# An antibody Fv against ribosomal protein bS20

The binder covers two helical stretches and adjoining loop residues of small ribosomal subunit protein bS20 from Verrucomicrobiota. This surface runs from a cluster of basic side chains, across a nonpolar patch, to a turn carrying an aspartate.

Target sequence: MANIRSSEKSIRKTKTRTLQNQVKKSRIRTLRKKVLAAVAQGDNALAQQCYNEFSSAADKAAKSSTIHKNTASRLKSRVASQLSKSTAAN

Starting Fv: VH: QVQLQQSGPRLVRPSQTLSLTCAISGDSGDSSLETYSWIRQSPSRGLEWLGRTSYDDDWDNEYAVSVKSRITVNPDTSRNQFTLQLNSVTPEDTALYYCARHALGYSGRLDHYWGQGTLVTVSS VL: QSALTQPASVSGSPGQSITISCTGTSSDVRNNRLVTWYQQHPDKAPKVLLYYNSKRPSGVSSRFSGSKSGNTASLTISGLQAEDQADYHCSSPHTNFGYVFGGGTKLTVL

A model of the two together, with the target as the first chain:
Amino acid sequence: MANIRSSEKSIRKTKTRTLQNQVKKSRIRTLRKKVLAAVAQGDNALAQQCYNEFSSAADKAAKSSTIHKNTASRLKSRVASQLSKSTAAN
Amino acid sequence: QVQLQQSGPRLVRPSQTLSLTCAISGDSGDSSLETYSWIRQSPSRGLEWLGRTSYDDDWDNEYAVSVKSRITVNPDTSRNQFTLQLNSVTPEDTALYYCARHALGYSGRLDHYWGQGTLVTVSS
Amino acid sequence: QSALTQPASVSGSPGQSITISCTGTSSDVRNNRLVTWYQQHPDKAPKVLLYYNSKRPSGVSSRFSGSKSGNTASLTISGLQAEDQADYHCSSPHTNFGYVFGGGTKLTVL
């Protein structure tokens, strides 16, 4: 059946893309957590370094359509707000 | 308000594992990150940070390089506790051990809570 | 090398202002790493007085203030009172995701 073979190929491609997207989203969450941990620690140098990695990961995920560009922009803005609160205390 | 109550043995033999527990009670409200730490204090080395476990969706650990090969900090959410395990202790691990909690609020405010301290002696 | 340097002791009379310094390196205090100050009375746990160099937790008197210049952070206690007699510690984040502490300063109120 052409639909069954097409469905099996489509299922394999969908599973591969889904796993790749889960890895990218998991990395974004891990990097966000590192930014927050550095902020809580009072380590603005580390927080900025982790934010740059986080921002790059969010932008790459938006470029590959893993997340919408508006989602990437909102995530970056929220984390930058937390970072700016500890930087202002400097 | 939050309170931290420590428990565990006060005497440990060399080469054994030091195990301490920190029980948490009270309500601190919402936070974007919760950090649970162990710090020790001795006359010769002063205050020394040992490690932490942090929560934001998942638990993550960080340990001081000086003890990284011997230390584990574990949350026990079912008992609202977190523990310290320090393997292969020597008399140089004799110290007053503190647990601490830091909570990062969404406003950027940090709340800090410390346990009462547990003096642990490592000797034969 | 990475330890924070504090004076071993300071003293002051009631009503005076005193300042305790905490000097680090480019790997901590200067490198945009924020200092935490602790007060420790005998046989008690440390208590956070200031975090992020100068921010007071709830319940900490405004007599405690903090500042930083270069690789030196400063704790200032104004209107010195007898109960301020204690040990004072500083801490800073350090390059390997840990904290370093100063050696502590014993404050004597004369």

Numbering is sequential along each chain and follows no antibody scheme. All structures and binding effects here are computed, and none is measured.

## The helix faces and the turn

### In your view, is heavy-chain S32->E a gain or a loss for binding?

A predicted gain. Serine hydrogen-bonds to target Q82. Glutamate keeps that bond, rests against target L36 and Q82, and forms a salt bridge with target R32. Its extra reach and negative charge probably both help, and this variant becomes the running best.

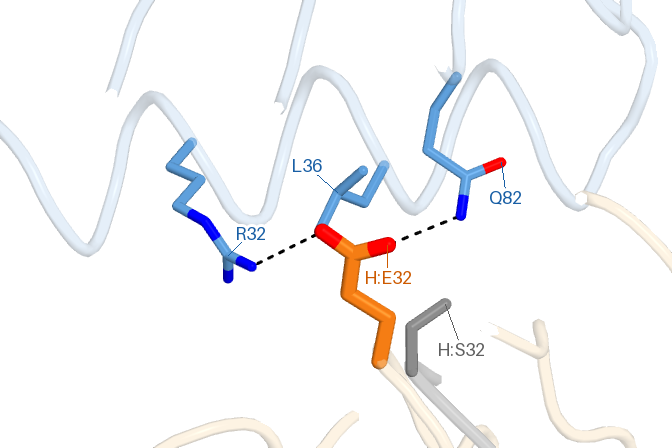
Heavy-chain S32->E with target R32, L36 and Q82, showing the old side chain in gray, the new in orange and target residues in blue. Each close-up shows one of several predicted models, with close polar atoms joined by dashes; a bond that most other predictions lack is treated as absent in the text.

### Does light-chain N32->D affect how the binder binds the target?

It doesn't appear to in the predictions, so asparagine stays. The backbone hydrogen bond with target N44 survives, while packing moves from target N44 to A45. A bond between backbones plausibly depends little on the side chain.

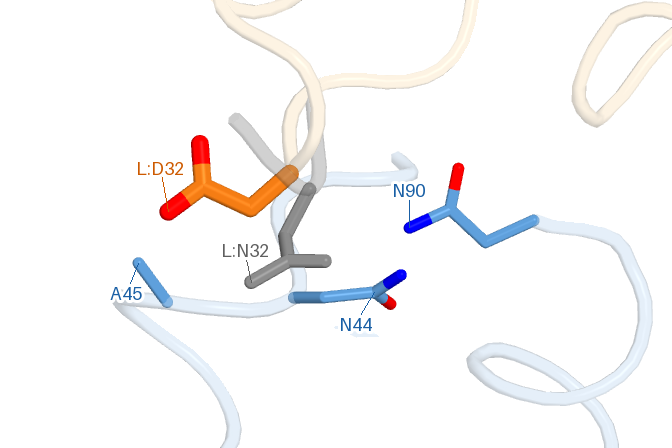
Light-chain N32->D with target N44, A45 and N90.

### How is binding affected by light-chain Y52->E?

Negatively, by a large predicted margin. Tyrosine hydrogen-bonds to the backbone of target V39 and lies against target G42, S86 and A89. Glutamate keeps only the A89 contact. A new salt bridge from heavy-chain E32 to target R78 apparently cannot make up for the missing ring.

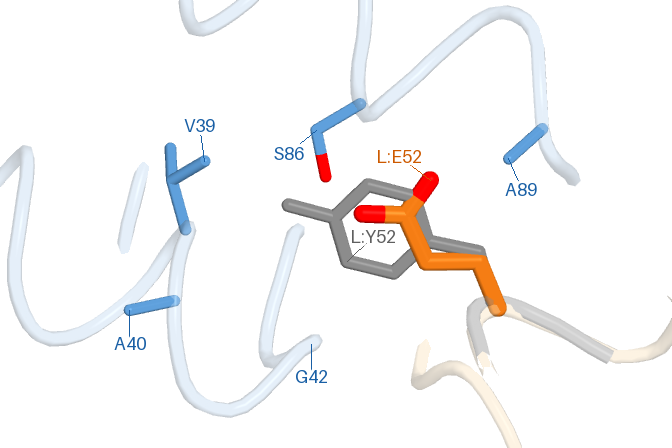
Light-chain Y52->E with target V39, A40, G42, S86 and A89.

### Which binds more strongly, heavy-chain D60->N or the running best?

The running best is predicted to, by far. Aspartate only grazes target K33, and the variant cannot be placed reliably on the target. Asparagine is similar in size but neutral, so lost attraction to the basic patch is a possible cause.

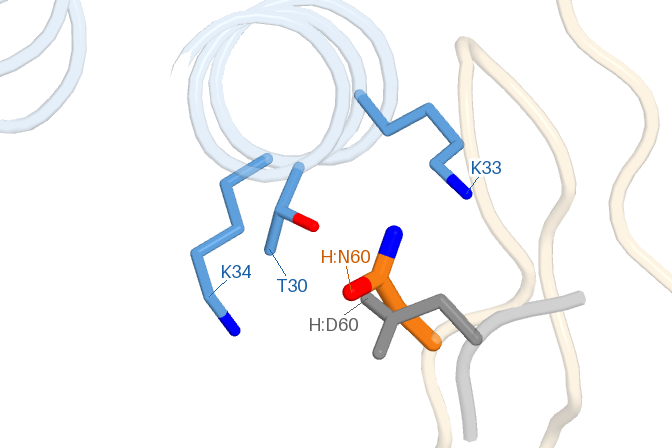
Heavy-chain D60->N, overlaid on the earlier pose, with target T30, K33 and K34.

### Does light-chain F97->V tend to improve or spoil binding?

It is expected to spoil it badly. Phenylalanine sits against target A37, A38 and L46, with a backbone hydrogen bond to target Q41. Valine holds no lasting contact, the binder shifts, and heavy-chain L104 loses target A40. The smaller side chain probably cannot span the gap.

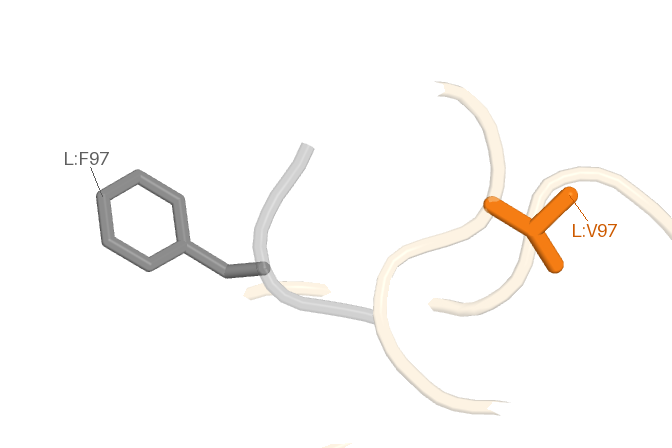
Light-chain F97->V, with the old binder overlaid on the new pose and no target residue near enough to draw.

### Say we introduce heavy-chain L33->M and light-chain N32->K: gain, loss or no real change?

No real change is predicted, and neither is kept. Methionine retains leucine's contacts with target L36 and A37 and adds target K33. Lysine, like aspartate before it, keeps the backbone bond to target N44 and leans on target A45. Heavy-chain L104 loses target A40. Both substitutions may be tolerated, or their effects may cancel.

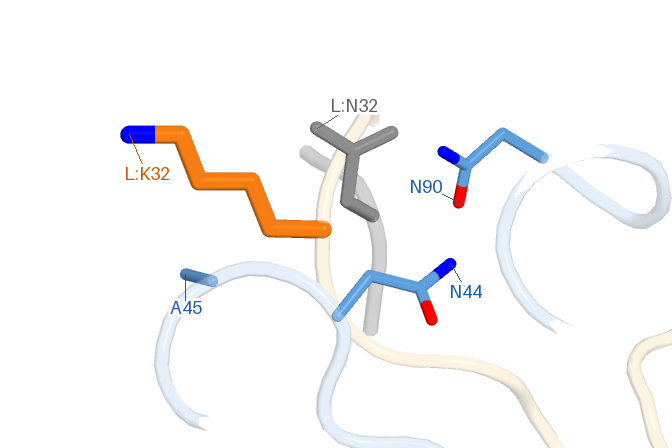
Light-chain N32->K with target N44, A45 and N90.

## The basic patch

### Would you call heavy-chain D58->P a gain or a loss?

A large loss, as modelled. Aspartate makes a backbone hydrogen bond with target K33, whereas the variant has no dependable placement. Proline removes a charge and restricts the backbone, and either change could unsettle CDR-H2.

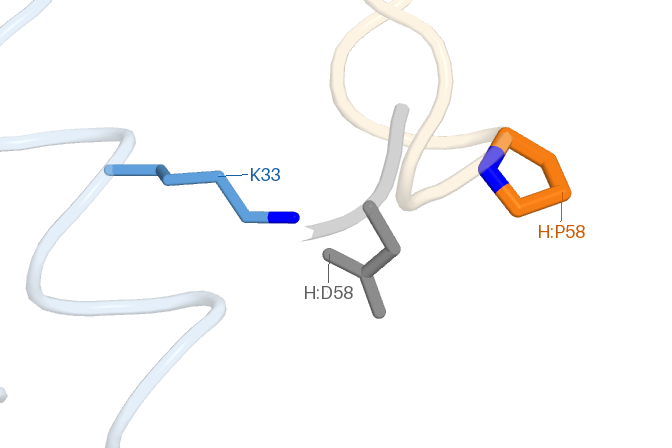
Heavy-chain D58->P, overlaid on the earlier pose, with target K33.

### Does heavy-chain W59->E affect binding?

It seems to: predicted binding weakens sharply. Tryptophan only brushes target K33 and the variant's position is uncertain, so contacts do not explain the result. The ring may support the loop's shape. Adding an acid near the basic patch is evidently no guarantee of a gain.

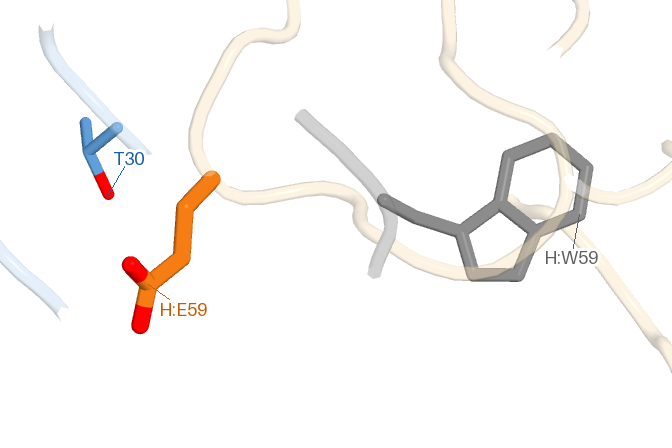
Heavy-chain W59->E, overlaid on the earlier pose, with target T30.

## The helices beside CDR-H3

### How does binding respond to heavy-chain S107->D?

Very negatively, in the computation. Serine makes glancing contact with target K85. Aspartate finds no stable partner despite that lysine's opposite charge, and the binder sits differently. So faint an original contact leaves the cause unclear.

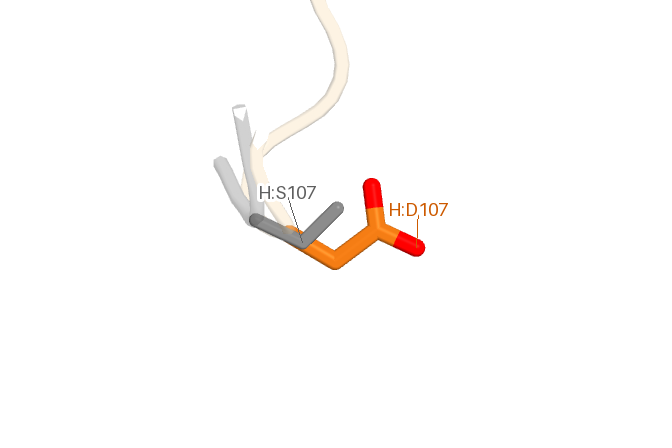
Heavy-chain S107->D, with the old binder overlaid on the new pose and no target residue near enough to draw.

### How does heavy-chain G105->F rank against the running best?

The running best is predicted to bind far more strongly. Glycine makes a backbone hydrogen bond to target Q82, and no trustworthy arrangement emerges with phenylalanine. The ring may not fit, or the loop may need glycine's backbone freedom.

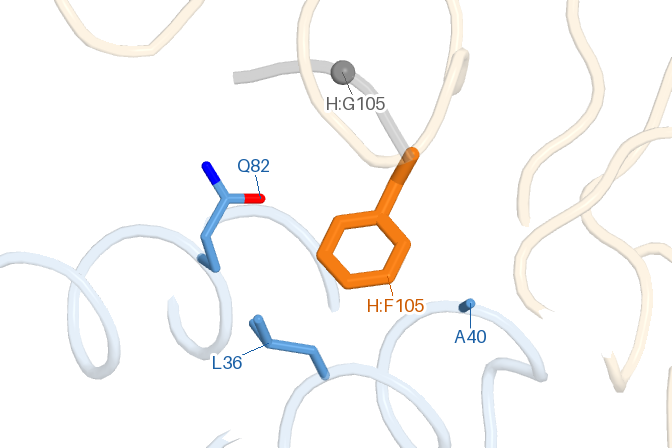
Heavy-chain G105->F with target L36, A40 and Q82.

## The edges of the site

### Do heavy-chain E32->Y and light-chain N53->Q together improve or spoil binding?

They are predicted to spoil it severely, leaving the complex unresolved. Tyrosine cannot reproduce glutamate's salt bridge to target R32, while light-chain N53 only skims target A89 and N90. The lost charge is a reasonable suspect, but this trial does not separate the substitutions.

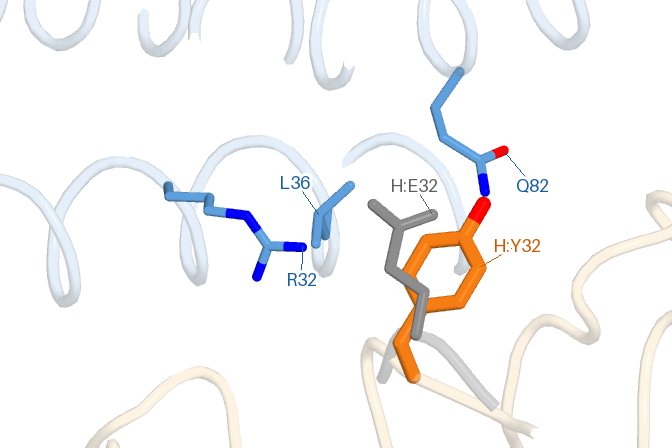
Heavy-chain E32->Y, overlaid on the earlier pose, with target R32, L36 and Q82.

### Suppose we make light-chain R33->L: gain, loss or no real change?

A large computed loss. Arginine lies against target D43 and forms a salt bridge with it. The variant has no reliable pose, possibly because the shorter, uncharged leucine leaves that aspartate without its partner.

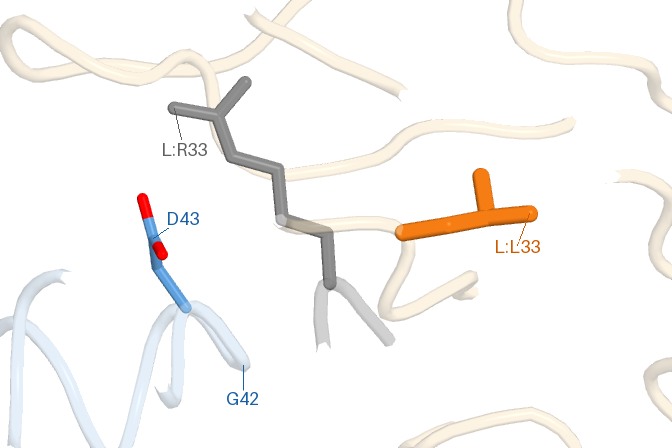
Light-chain R33->L, overlaid on the earlier pose, with target G42 and D43.

### Is heavy-chain D57->P a gain or a loss for binding?

A steep predicted loss. Aspartate has only marginal contact with target R29, and where the variant sits is unclear. As at heavy-chain position 58, proline may distort the loop while also removing a useful charge.

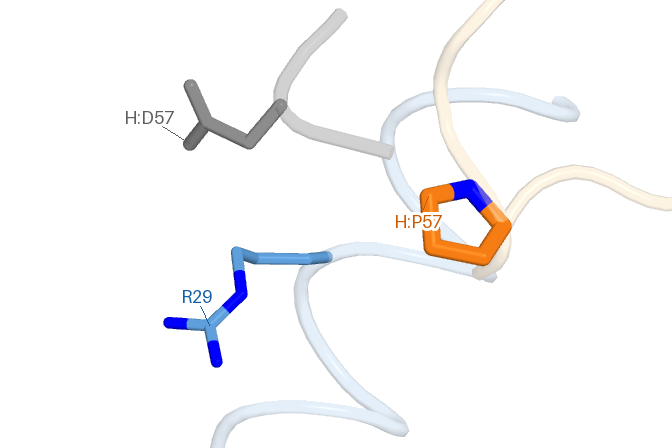
Heavy-chain D57->P, overlaid on the earlier pose, with target R29.

## The nonpolar patch and the adjoining turn

### Does heavy-chain L104->D change how the binder binds?

It seems to: modelled binding becomes much weaker. Leucine nestles among target L36, V39, A40 and Q82, while the variant finds no convincing fit. Burying a carboxylate in these largely nonpolar surroundings would probably strip away its water with little compensation.

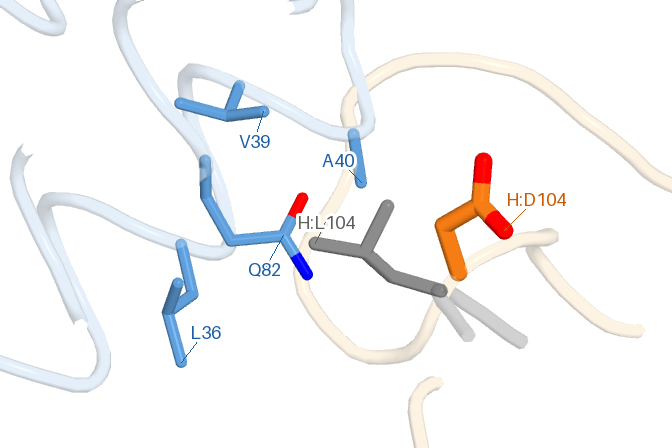
Heavy-chain L104->D, overlaid on the earlier pose, with target L36, V39, A40 and Q82.

### How is binding affected by heavy-chain T35->L with light-chain N31->S?

Positively, in the prediction, and both enter the running best. Threonine has no consistent contact, whereas leucine reaches target A37. Light-chain position 31 grazes target A45 either way. Heavy-chain L33 gains contact with target K33 and heavy-chain R52 a hydrogen bond to target Q41, while light-chain L34 loses target N90. Added nonpolar packing is a plausible cause, though neither substitution is tested alone.

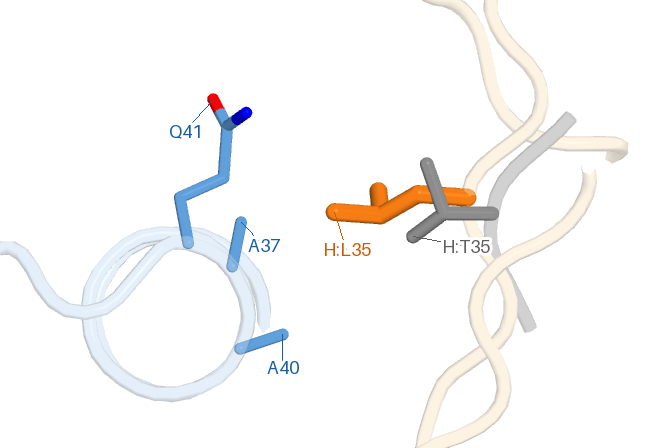
Heavy-chain T35->L with target A37, A40 and Q41.

### Which binds more strongly, the running best or light-chain R33->Y with light-chain P93->T?

The running best, by a wide computed margin. Tyrosine still touches target D43 but forms no salt bridge, and threonine keeps proline's contact with target D43 but loses target G42. Light-chain N32 loses its packing against target N44 and its backbone bond to target A45, and heavy-chain L33 loses target K33. The result fits a need for arginine, though either substitution could contribute.

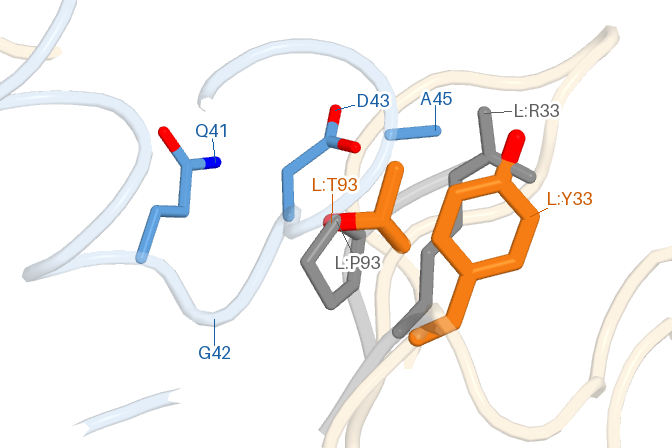
Light-chain R33->Y and P93->T with target Q41, G42, D43 and A45.

### Does heavy-chain H102->I tend to improve or spoil binding?

It is predicted to improve it, and isoleucine is kept. Histidine has no steady partner, and isoleucine just reaches target A40. Packing is lost between heavy-chain D56 and target K33, and between light-chain L34 and target S86. These contacts hardly explain a gain, although a nonpolar side chain may suit the neighborhood better.

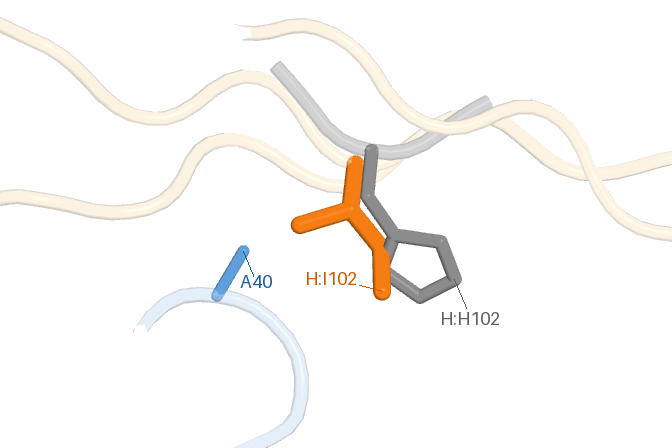
Heavy-chain H102->I with target A40.

## The whole interface

The overall best design carries heavy-chain S32->E, T35->L and H102->I with light-chain N31->S. It is predicted to bind far better than the start, and its interface is modelled with confidence.

Final Fv: VH: QVQLQQSGPRLVRPSQTLSLTCAISGDSGDSELELYSWIRQSPSRGLEWLGRTSYDDDWDNEYAVSVKSRITVNPDTSRNQFTLQLNSVTPEDTALYYCARIALGYSGRLDHYWGQGTLVTVSS VL: QSALTQPASVSGSPGQSITISCTGTSSDVRSNRLVTWYQQHPDKAPKVLLYYNSKRPSGVSSRFSGSKSGNTASLTISGLQAEDQADYHCSSPHTNFGYVFGGGTKLTVL

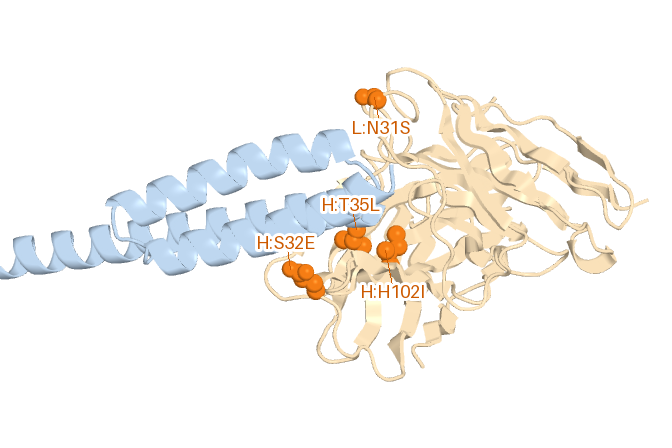
The final complex, with the target pale blue, the binder pale orange and side chains that differ from the start as orange spheres.

The predictions favor acids facing the basic patch. In the final model, heavy-chain E32, D56, D58 and D60 pair with target R32, K33, R29 and K34, respectively. Over target L36, A37, V39 and A40, they favor nonpolar side chains, supplied by heavy-chain L33, L35, L104 and L110, with I102 nearby. Heavy-chain G105 and Y106 add backbone hydrogen bonds to target Q82 and K85.

Around the turn, they favor light-chain R33 opposite target D43 and an aromatic ring at light-chain Y52. Light-chain F97 is also preferred to valine, although it is not among the final model's main contacts. Light-chain N32 and L34 hold the turn through their backbones, and the former appears to accept other polar side chains.

The predictions argue against proline at heavy-chain 57 or 58, bulk at heavy-chain 105, and removing the charge at heavy-chain 60 or light-chain 33. Acids need careful placement, since those tried at heavy-chain 59, 104 and 107 and light-chain 52 all greatly weaken predicted binding.